Design review of a minibinder against methylmalonic aciduria and homocystinuria type D protein

The starting design was an 88-residue helical minibinder that rested its third and fourth helices against methylmalonic aciduria and homocystinuria type D protein from Bacillariophyta. All structures and binding effects described here were predicted by computation, not measured in experiments.

Target sequence: MASDGQITASTLVSPRLLSLDARANDEIEASLHNLPKPLMREFGHVFAEEHLKFEGGDAVDASALTLLAIPTNQRSREDLVAVGDHIEAEKDRLLNVFLDFGKFVCENIRSKGYWADYIDPCSGLPMISLNCNKVYSEVDGMECLLNYRAYNAGFCKILTHPRWGSAVYPATIFAYAPVAELHGLFEGKWDGASIKME

Starting design: GRERLRRMAEEVAGAENLEELQELARDYLKAAKASIDDGFVQEDVEAAKQVLMALQQGMKEHPDDQELDDLIHFGQHIFPLFARRVDR

Backbone model:
Amino acid sequence: MASDGQITASTLVSPRLLSLDARANDEIEASLHNLPKPLMREFGHVFAEEHLKFEGGDAVDASALTLLAIPTNQRSREDLVAVGDHIEAEKDRLLNVFLDFGKFVCENIRSKGYWADYIDPCSGLPMISLNCNKVYSEVDGMECLLNYRAYNAGFCKILTHPRWGSAVYPATIFAYAPVAELHGLFEGKWDGASIKME
Amino acid sequence: GRERLRRMAEEVAGAENLEELQELARDYLKAAKASIDDGFVQEDVEAAKQVLMALQQGMKEHPDDQELDDLIHFGQHIFPLFARRVDR
Repeated sequence: MASDGQITASTLVSPRLLSLDARANDEIEASLHNLPKPLMREFGHVFAEEHLKFEGGDAVDASALTLLAIPTNQRSREDLVAVGDHIEAEKDRLLNVFLDFGKFVCENIRSKGYWADYIDPCSGLPMISLNCNKVYSEVDGMECLLNYRAYNAGFCKILTHPRWGSAVYPATIFAYAPVAELHGLFEGKWDGASIKME
Repeated sequence: GRERLRRMAEEVAGAENLEELQELARDYLKAAKASIDDGFVQEDVEAAKQVLMALQQGMKEHPDDQELDDLIHFGQHIFPLFARRVDR
């Protein structure tokens, strides 16, 4: 299946707004990518203890196993670089939206016998592969997959979304699965999730 | 307080049967949730991972058990909150 409006060469499905049916008012922007080489190396570092074996070559057959990333971004009601109890409350809300979405996606993929995991946005550690203790850099991943900009502010690296600026909550799902198994999510064919119109 | 949470996590890891696993994990997760704003050290994050690993192993042995599934889901929601509070 051809890419829809490529953001980077890795793009298989361009960003779309999705929601869980159980959280219909909580939209999450998601896209589908194969892993470019720099991210492939970071993935291998983070998930080394999973001992996943990757076959070489392009994934020309949509049924062939492919290492995939689903970067997600949510629009925050607050500028998340600010400080305050209301900022922490907004971060908690966005975290819970992503955890439900990540769980939904990963359980769907794993129920079909394929590997999947989602990254805790707070620690950078895998949520399912608990023996993996290396941190994934969300901001570096978003730069690589989506070509979004980031800047340094003190000891923090701040992601800038092209439409929402720093009012963005990034988080990433990974899968080792056929591309065809993931297209249904982005086509509105998975029970429990919907594509939202802008 | 937080040493008690780490001891509770060790008890979960030592559970000998399904009923004991369910009870100990439930008690741990409730206590951990109640303590989340008190701040944690890295050992508390490792203890939480230990409990999640025990629950996942129990789920492999009892794949149809709804309470283990609920406990895993609850623990997965709590674990990121631990990580955020480690370096307050």

On binder helix 3, Lys49, Leu52 and Met53 gathered around Leu130 in a target loop. Helix 4 ran along a target helix, setting His73 against Lys103, His77 against Asn96, Leu99 and Asp100, and Leu81 against Leu95. Binder Pro80 sat among target Leu95, Leu99, Asp120 and Met127, and binder Arg84 formed a salt bridge with target Asp92. Each candidate was made from the best design so far, called the template.

Incorporating Phe40Pro/His73Phe was predicted to boost affinity, and this candidate became the template. Binder position 40 lay in a loop with no lasting target contact before or after, while Phe73 leaned on target Lys103 as histidine had. Binder Leu81 newly touched target Asp92, and Arg84 bonded to the backbone of target Glu88, though it also neared the positive Lys91. The contacts did not reveal which change helped.

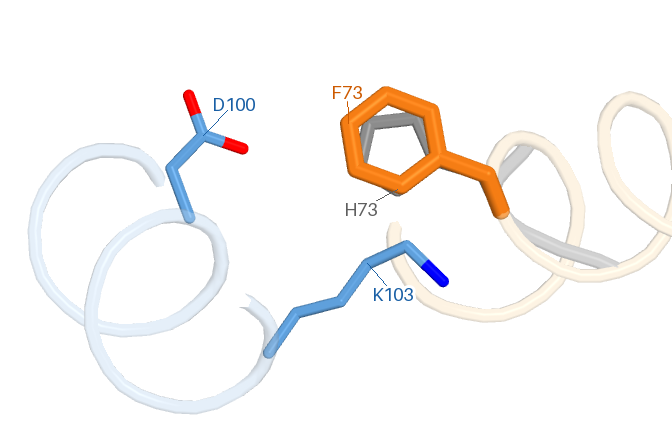
His73Phe beside target Asp100 and Lys103, with the old side chain gray, the new one orange and target residues blue. These views use one predicted model apiece and draw its polar contacts as dashes; some don't hold up in repeat predictions, and the text doesn't count them.

Predicted affinity following Leu52Ala/Arg85Glu turned out far lower. Binder Leu52 had covered target Leu130, and Arg85 had paired with target Asp92. The candidate could not be placed reliably, but alanine probably shrank the hydrophobic contact, while glutamate would have faced another acid.

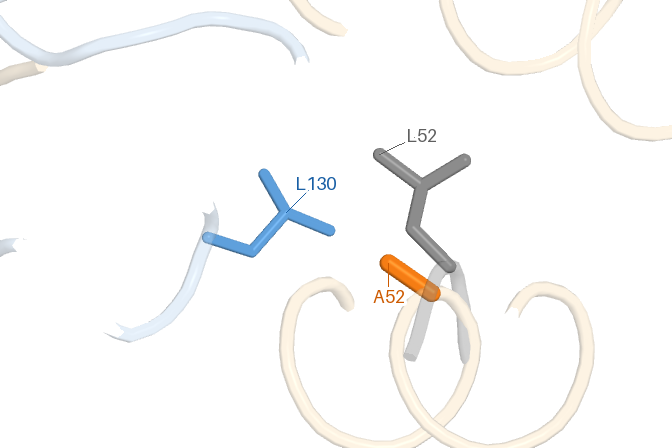
Leu52Ala beside target Leu130, overlaid on the template's pose.

Under Gln76Val/Arg84Asp, computed affinity moved downward, and the binding pose became uncertain. Binder Gln76 had rested on target Met127, and Arg84 had formed salt bridges with target Glu88 and Asp92. An aspartate between those acids would likely be repelled.

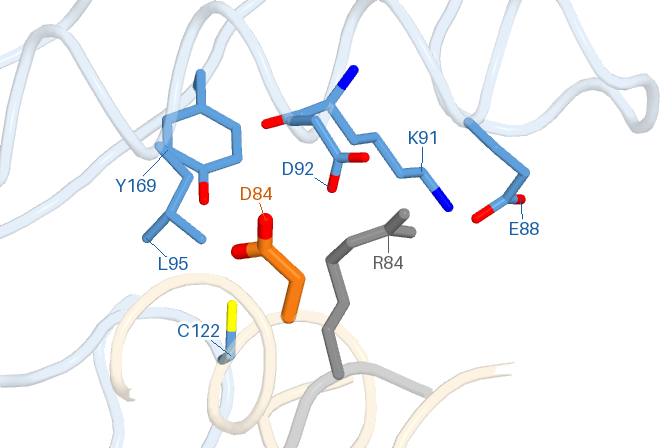
Arg84Asp overlaid on the template's pose, near target Glu88, Lys91 and Asp92.

Asp69His/Leu81Tyr rendered the binder far less potent in the predictions, with no dependable pose. Removing binder Asp69 from beside target Glu107 should have eased repulsion, so the likelier problem was fitting a bulky tyrosine where Leu81 had met target Asp92 and Leu95.

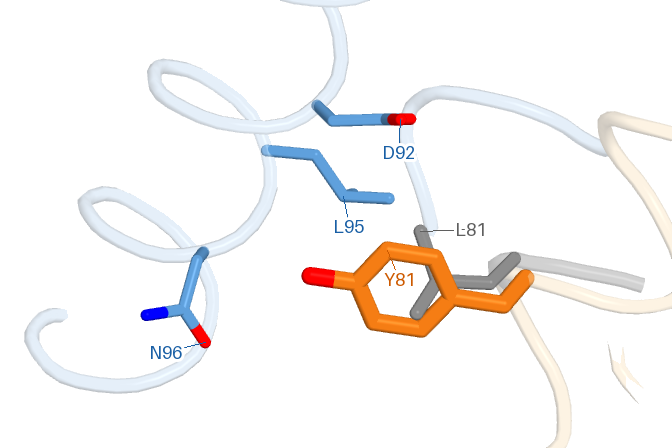
Leu81Tyr with target Asp92, Leu95 and Asn96.

Incorporating His77Val/Arg84Phe was predicted to reduce affinity sharply. Binder His77 had hydrogen-bonded to target Asp100, and Arg84 had engaged target Glu88 and Asp92. No trustworthy complex emerged, plausibly because neither nonpolar replacement could partner those acids.

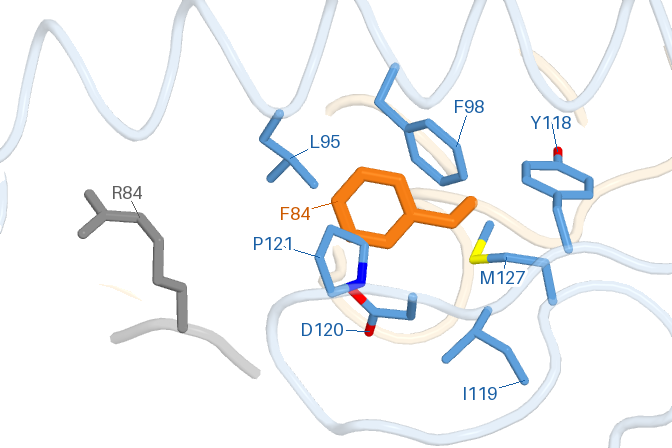
Arg84Phe overlaid on the template's pose, with target Leu95, Phe98, Tyr118, Asp120 and Met127.

Modelled affinity following Leu81Phe/Arg84Met turned out much lower, and the binder's placement was unresolved. Methionine could imitate the long stem of binder Arg84, which had lain against target Lys91 and Cys122, but could not form its salt bridges. Phe81 may also have crowded target Leu95.

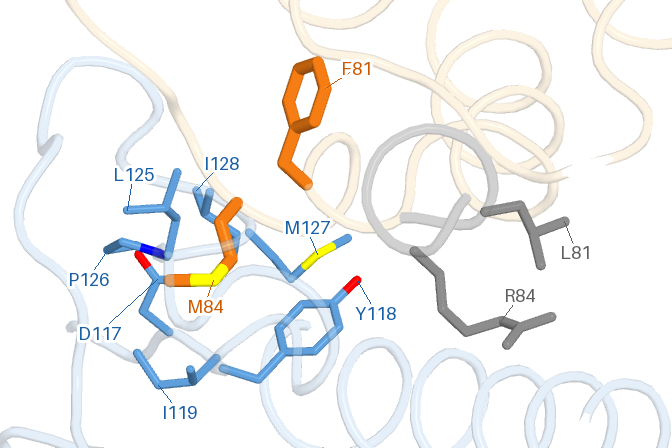
Leu81Phe/Arg84Met overlaid on the template's pose, with target Tyr118, Leu125, Pro126 and Met127.

Under Pro80Ser, predicted affinity moved strongly upward, and the candidate became the template. Proline had pressed against target Asp120 with no hydrogen bond to offer. Serine donated one and touched target Leu95 and Cys122, giving up contact with Leu99 and Met127. Elsewhere, binder Gln76 gained a hydrogen bond to target Tyr118 and Asp69 a salt bridge to target Lys103, although His77 lost its bond to target Asp100. This single change probably both satisfied a covered carboxylate and relieved the strain that proline puts on a helix.

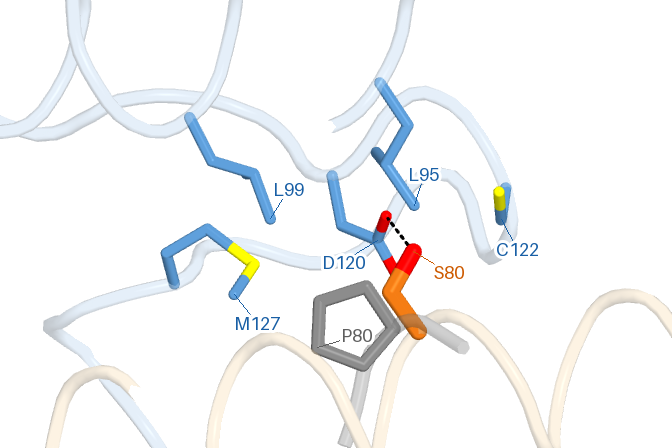
Pro80Ser among target Leu95, Leu99, Asp120, Cys122 and Met127.

Gln76Met/Arg84Leu left the binder far less potent by prediction, without a credible pose. Binder Gln76 had been bonding to target Tyr118 and the Met127 backbone, a role methionine fills poorly. Leu84 would also have forfeited the salt bridges to target Glu88 and Asp92.

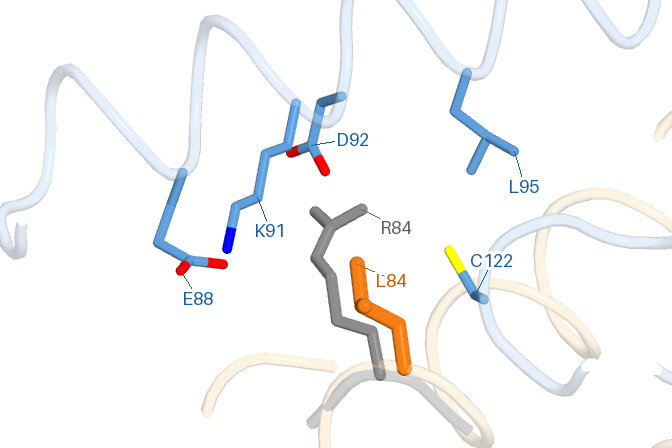
Arg84Leu overlaid on the template's pose, near target Glu88, Lys91, Asp92 and Cys122.

Incorporating Phe73Ile/Gln76Met/Phe79Tyr was expected to reduce affinity greatly. Binder Phe73 had spanned target Leu99, Asp100 and Lys103, and Phe79 had touched target Ser123. The new contacts could not be established. Losing the Gln76 amide was again a plausible cause, though branched isoleucine may also have suited the helix poorly.

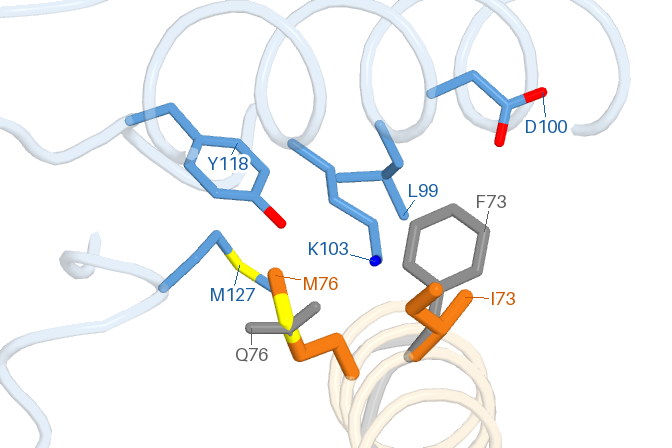
Phe73Ile/Gln76Met overlaid on the template's pose, with target Leu99, Asp100, Lys103, Tyr118 and Met127.

Computed affinity following His77Lys/Asp87Asn turned out much higher, and both changes entered the template. Binder Lys77 stayed against target Leu99 and traded histidine's hydrogen bond to target Asn96 for a salt bridge with Asp100. Binder Asn87 bonded to the backbone of target Cys122, whereas aspartate had made no stable contact. Both changes also made the binder more positive, which probably suited the acidic target helix.

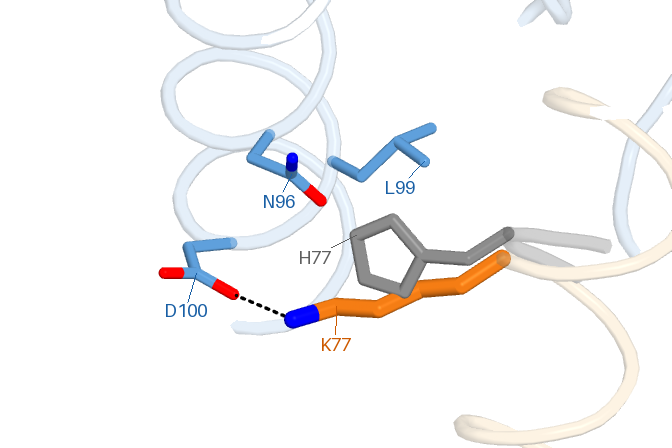
His77Lys with target Asn96, Leu99 and Asp100.

Under Asn87Lys/Arg88Tyr, modelled affinity moved downward. Neither new side chain held on to the target. The decline likely reflected losing both the Asn87 bond to target Cys122 and the salt bridge between binder Arg88 and target Glu88.

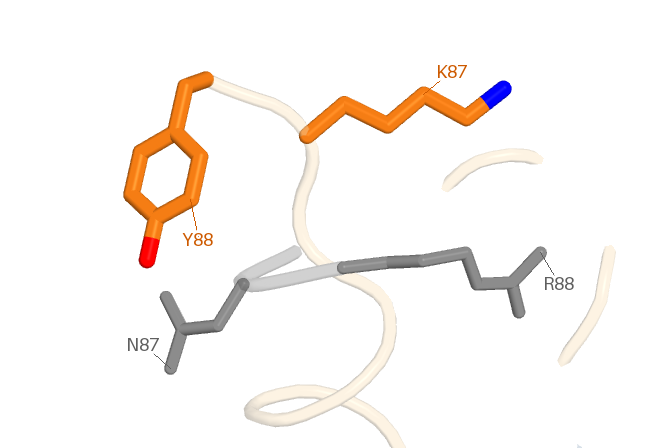
Asn87Lys/Arg88Tyr, with the template overlaid on the candidate's pose and no target residue near enough to draw.

Asp69Thr/Arg84Thr rendered the binder much less potent in the calculations, and its position was left in doubt. Binder Asp69 had paired with target Lys103, and Arg84 with target Glu88 and Asp92. Short, neutral threonines presumably released these charged anchors toward both ends of helix 4.

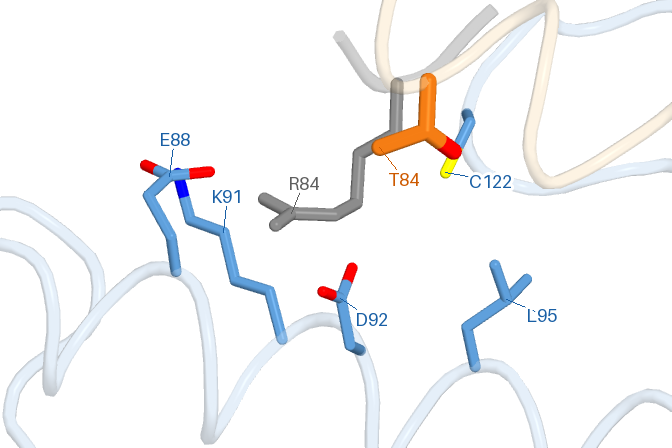
Arg84Thr with target Glu88, Lys91, Asp92, Leu95 and Cys122.

Incorporating Phe73His/Phe79Arg/Arg84Lys was predicted to boost affinity, and all three changes were carried forward. The restored binder His73 lay on target Leu99 and Lys103 and added a hydrogen bond to Asp100, while binder Lys77 gained one to target Asn96. Arg79 lost phenylalanine's contact with target Ser123 and only grazed Leu125, Pro126 and Leu130. Binder Lys84 preserved arginine's salt bridges to target Glu88 and Asp92, suggesting that either long, positive side chain could serve. No one change could be credited with the gain.

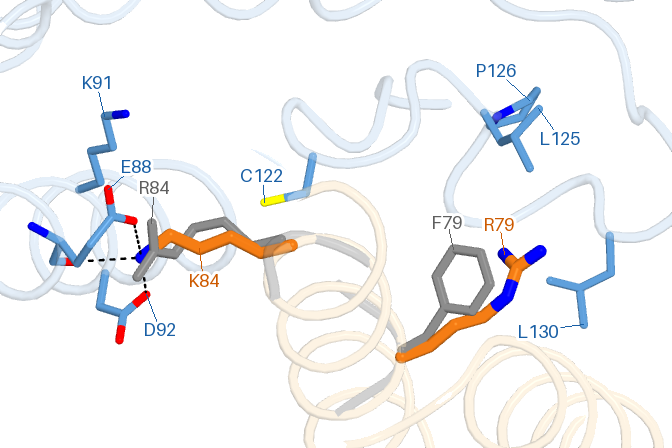
Phe79Arg/Arg84Lys with target Glu88, Asp92, Leu125, Pro126 and Leu130.

Predicted affinity following Lys49Tyr/Asp69Tyr/Gln76Val turned out far lower, with no reliable bound arrangement. Binder Lys49 had hydrogen-bonded to target Asn133 and the Leu130 backbone, Asp69 had paired with target Lys103, and Gln76 had bonded to target Tyr118 and Met127. The changes probably disrupted polar links on both helices at once.

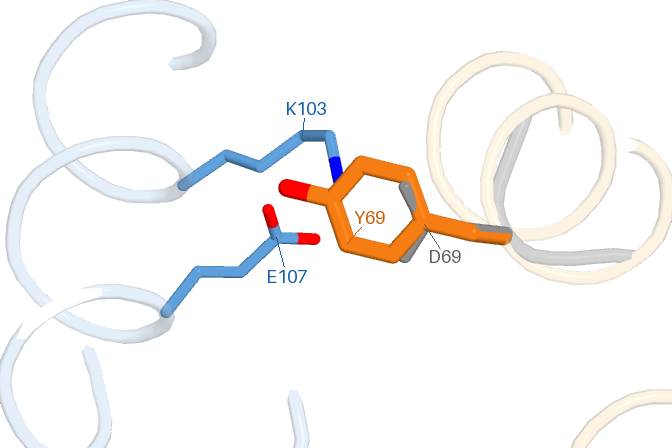
Asp69Tyr overlaid on the template's pose, beside target Lys103 and Glu107.

Under Lys49Leu/Arg85Lys/Arg88Lys, computed affinity moved downward. Binder Leu49 still touched target Leu130 but lacked lysine's hydrogen bonds, and Leu52 slipped off the same target residue. Binder Lys85 lost arginine's salt bridge to target Asp92. A new one between binder Lys88 and target Glu88 apparently did not compensate.

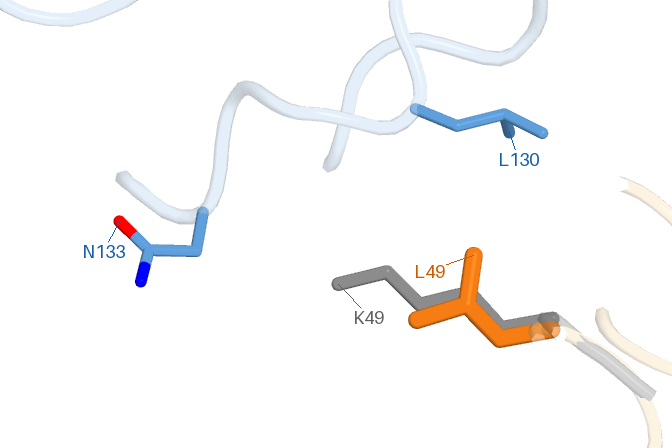
Lys49Leu with target Leu130 and Asn133.

The best design overall was the Phe73His/Phe79Arg/Arg84Lys candidate, which differed from the start by Phe40Pro/His77Lys/Phe79Arg/Pro80Ser/Arg84Lys/Asp87Asn. It was predicted to bind far better than the starting design, through a confidently modelled interface.

Final design: GRERLRRMAEEVAGAENLEELQELARDYLKAAKASIDDGPVQEDVEAAKQVLMALQQGMKEHPDDQELDDLIHFGQKIRSLFAKRVNR

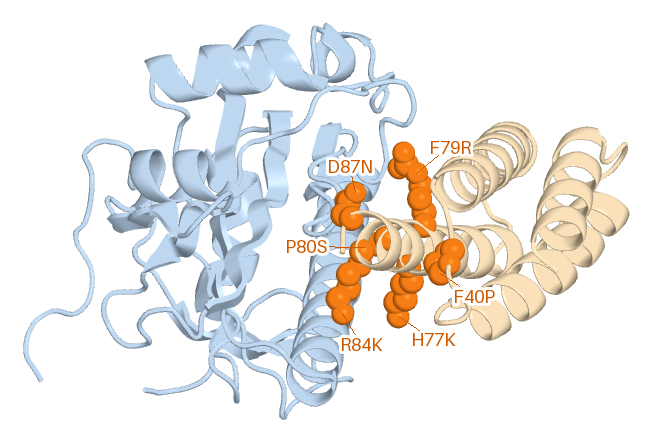
The final complex, with the target pale blue, the binder pale orange and side chains that differ from the start as orange spheres.

The predictions favored a binder helix that met the target's acids with hydrogen-bond donors and positive charge. The clearest preference was serine over proline at binder position 80, facing target Asp120. The others were inferred from grouped changes: lysine at 77 for target Asp100, lysine or arginine at 84 for target Glu88 and Asp92, and arginine at 85 for Asp92. Amides at binder positions 76 and 87 reached the target backbone, Asp69 complemented target Lys103, and position 73 accepted histidine or phenylalanine. Binder Leu81 covered target Leu95, while Lys49, Leu52, Met53 and Gln56 held the target loop around Leu130. The predictions disfavored candidates with a neutral or acidic residue at binder position 84, a nonpolar one at 76, an aromatic one at 81, or replacements for Lys49 and Leu52.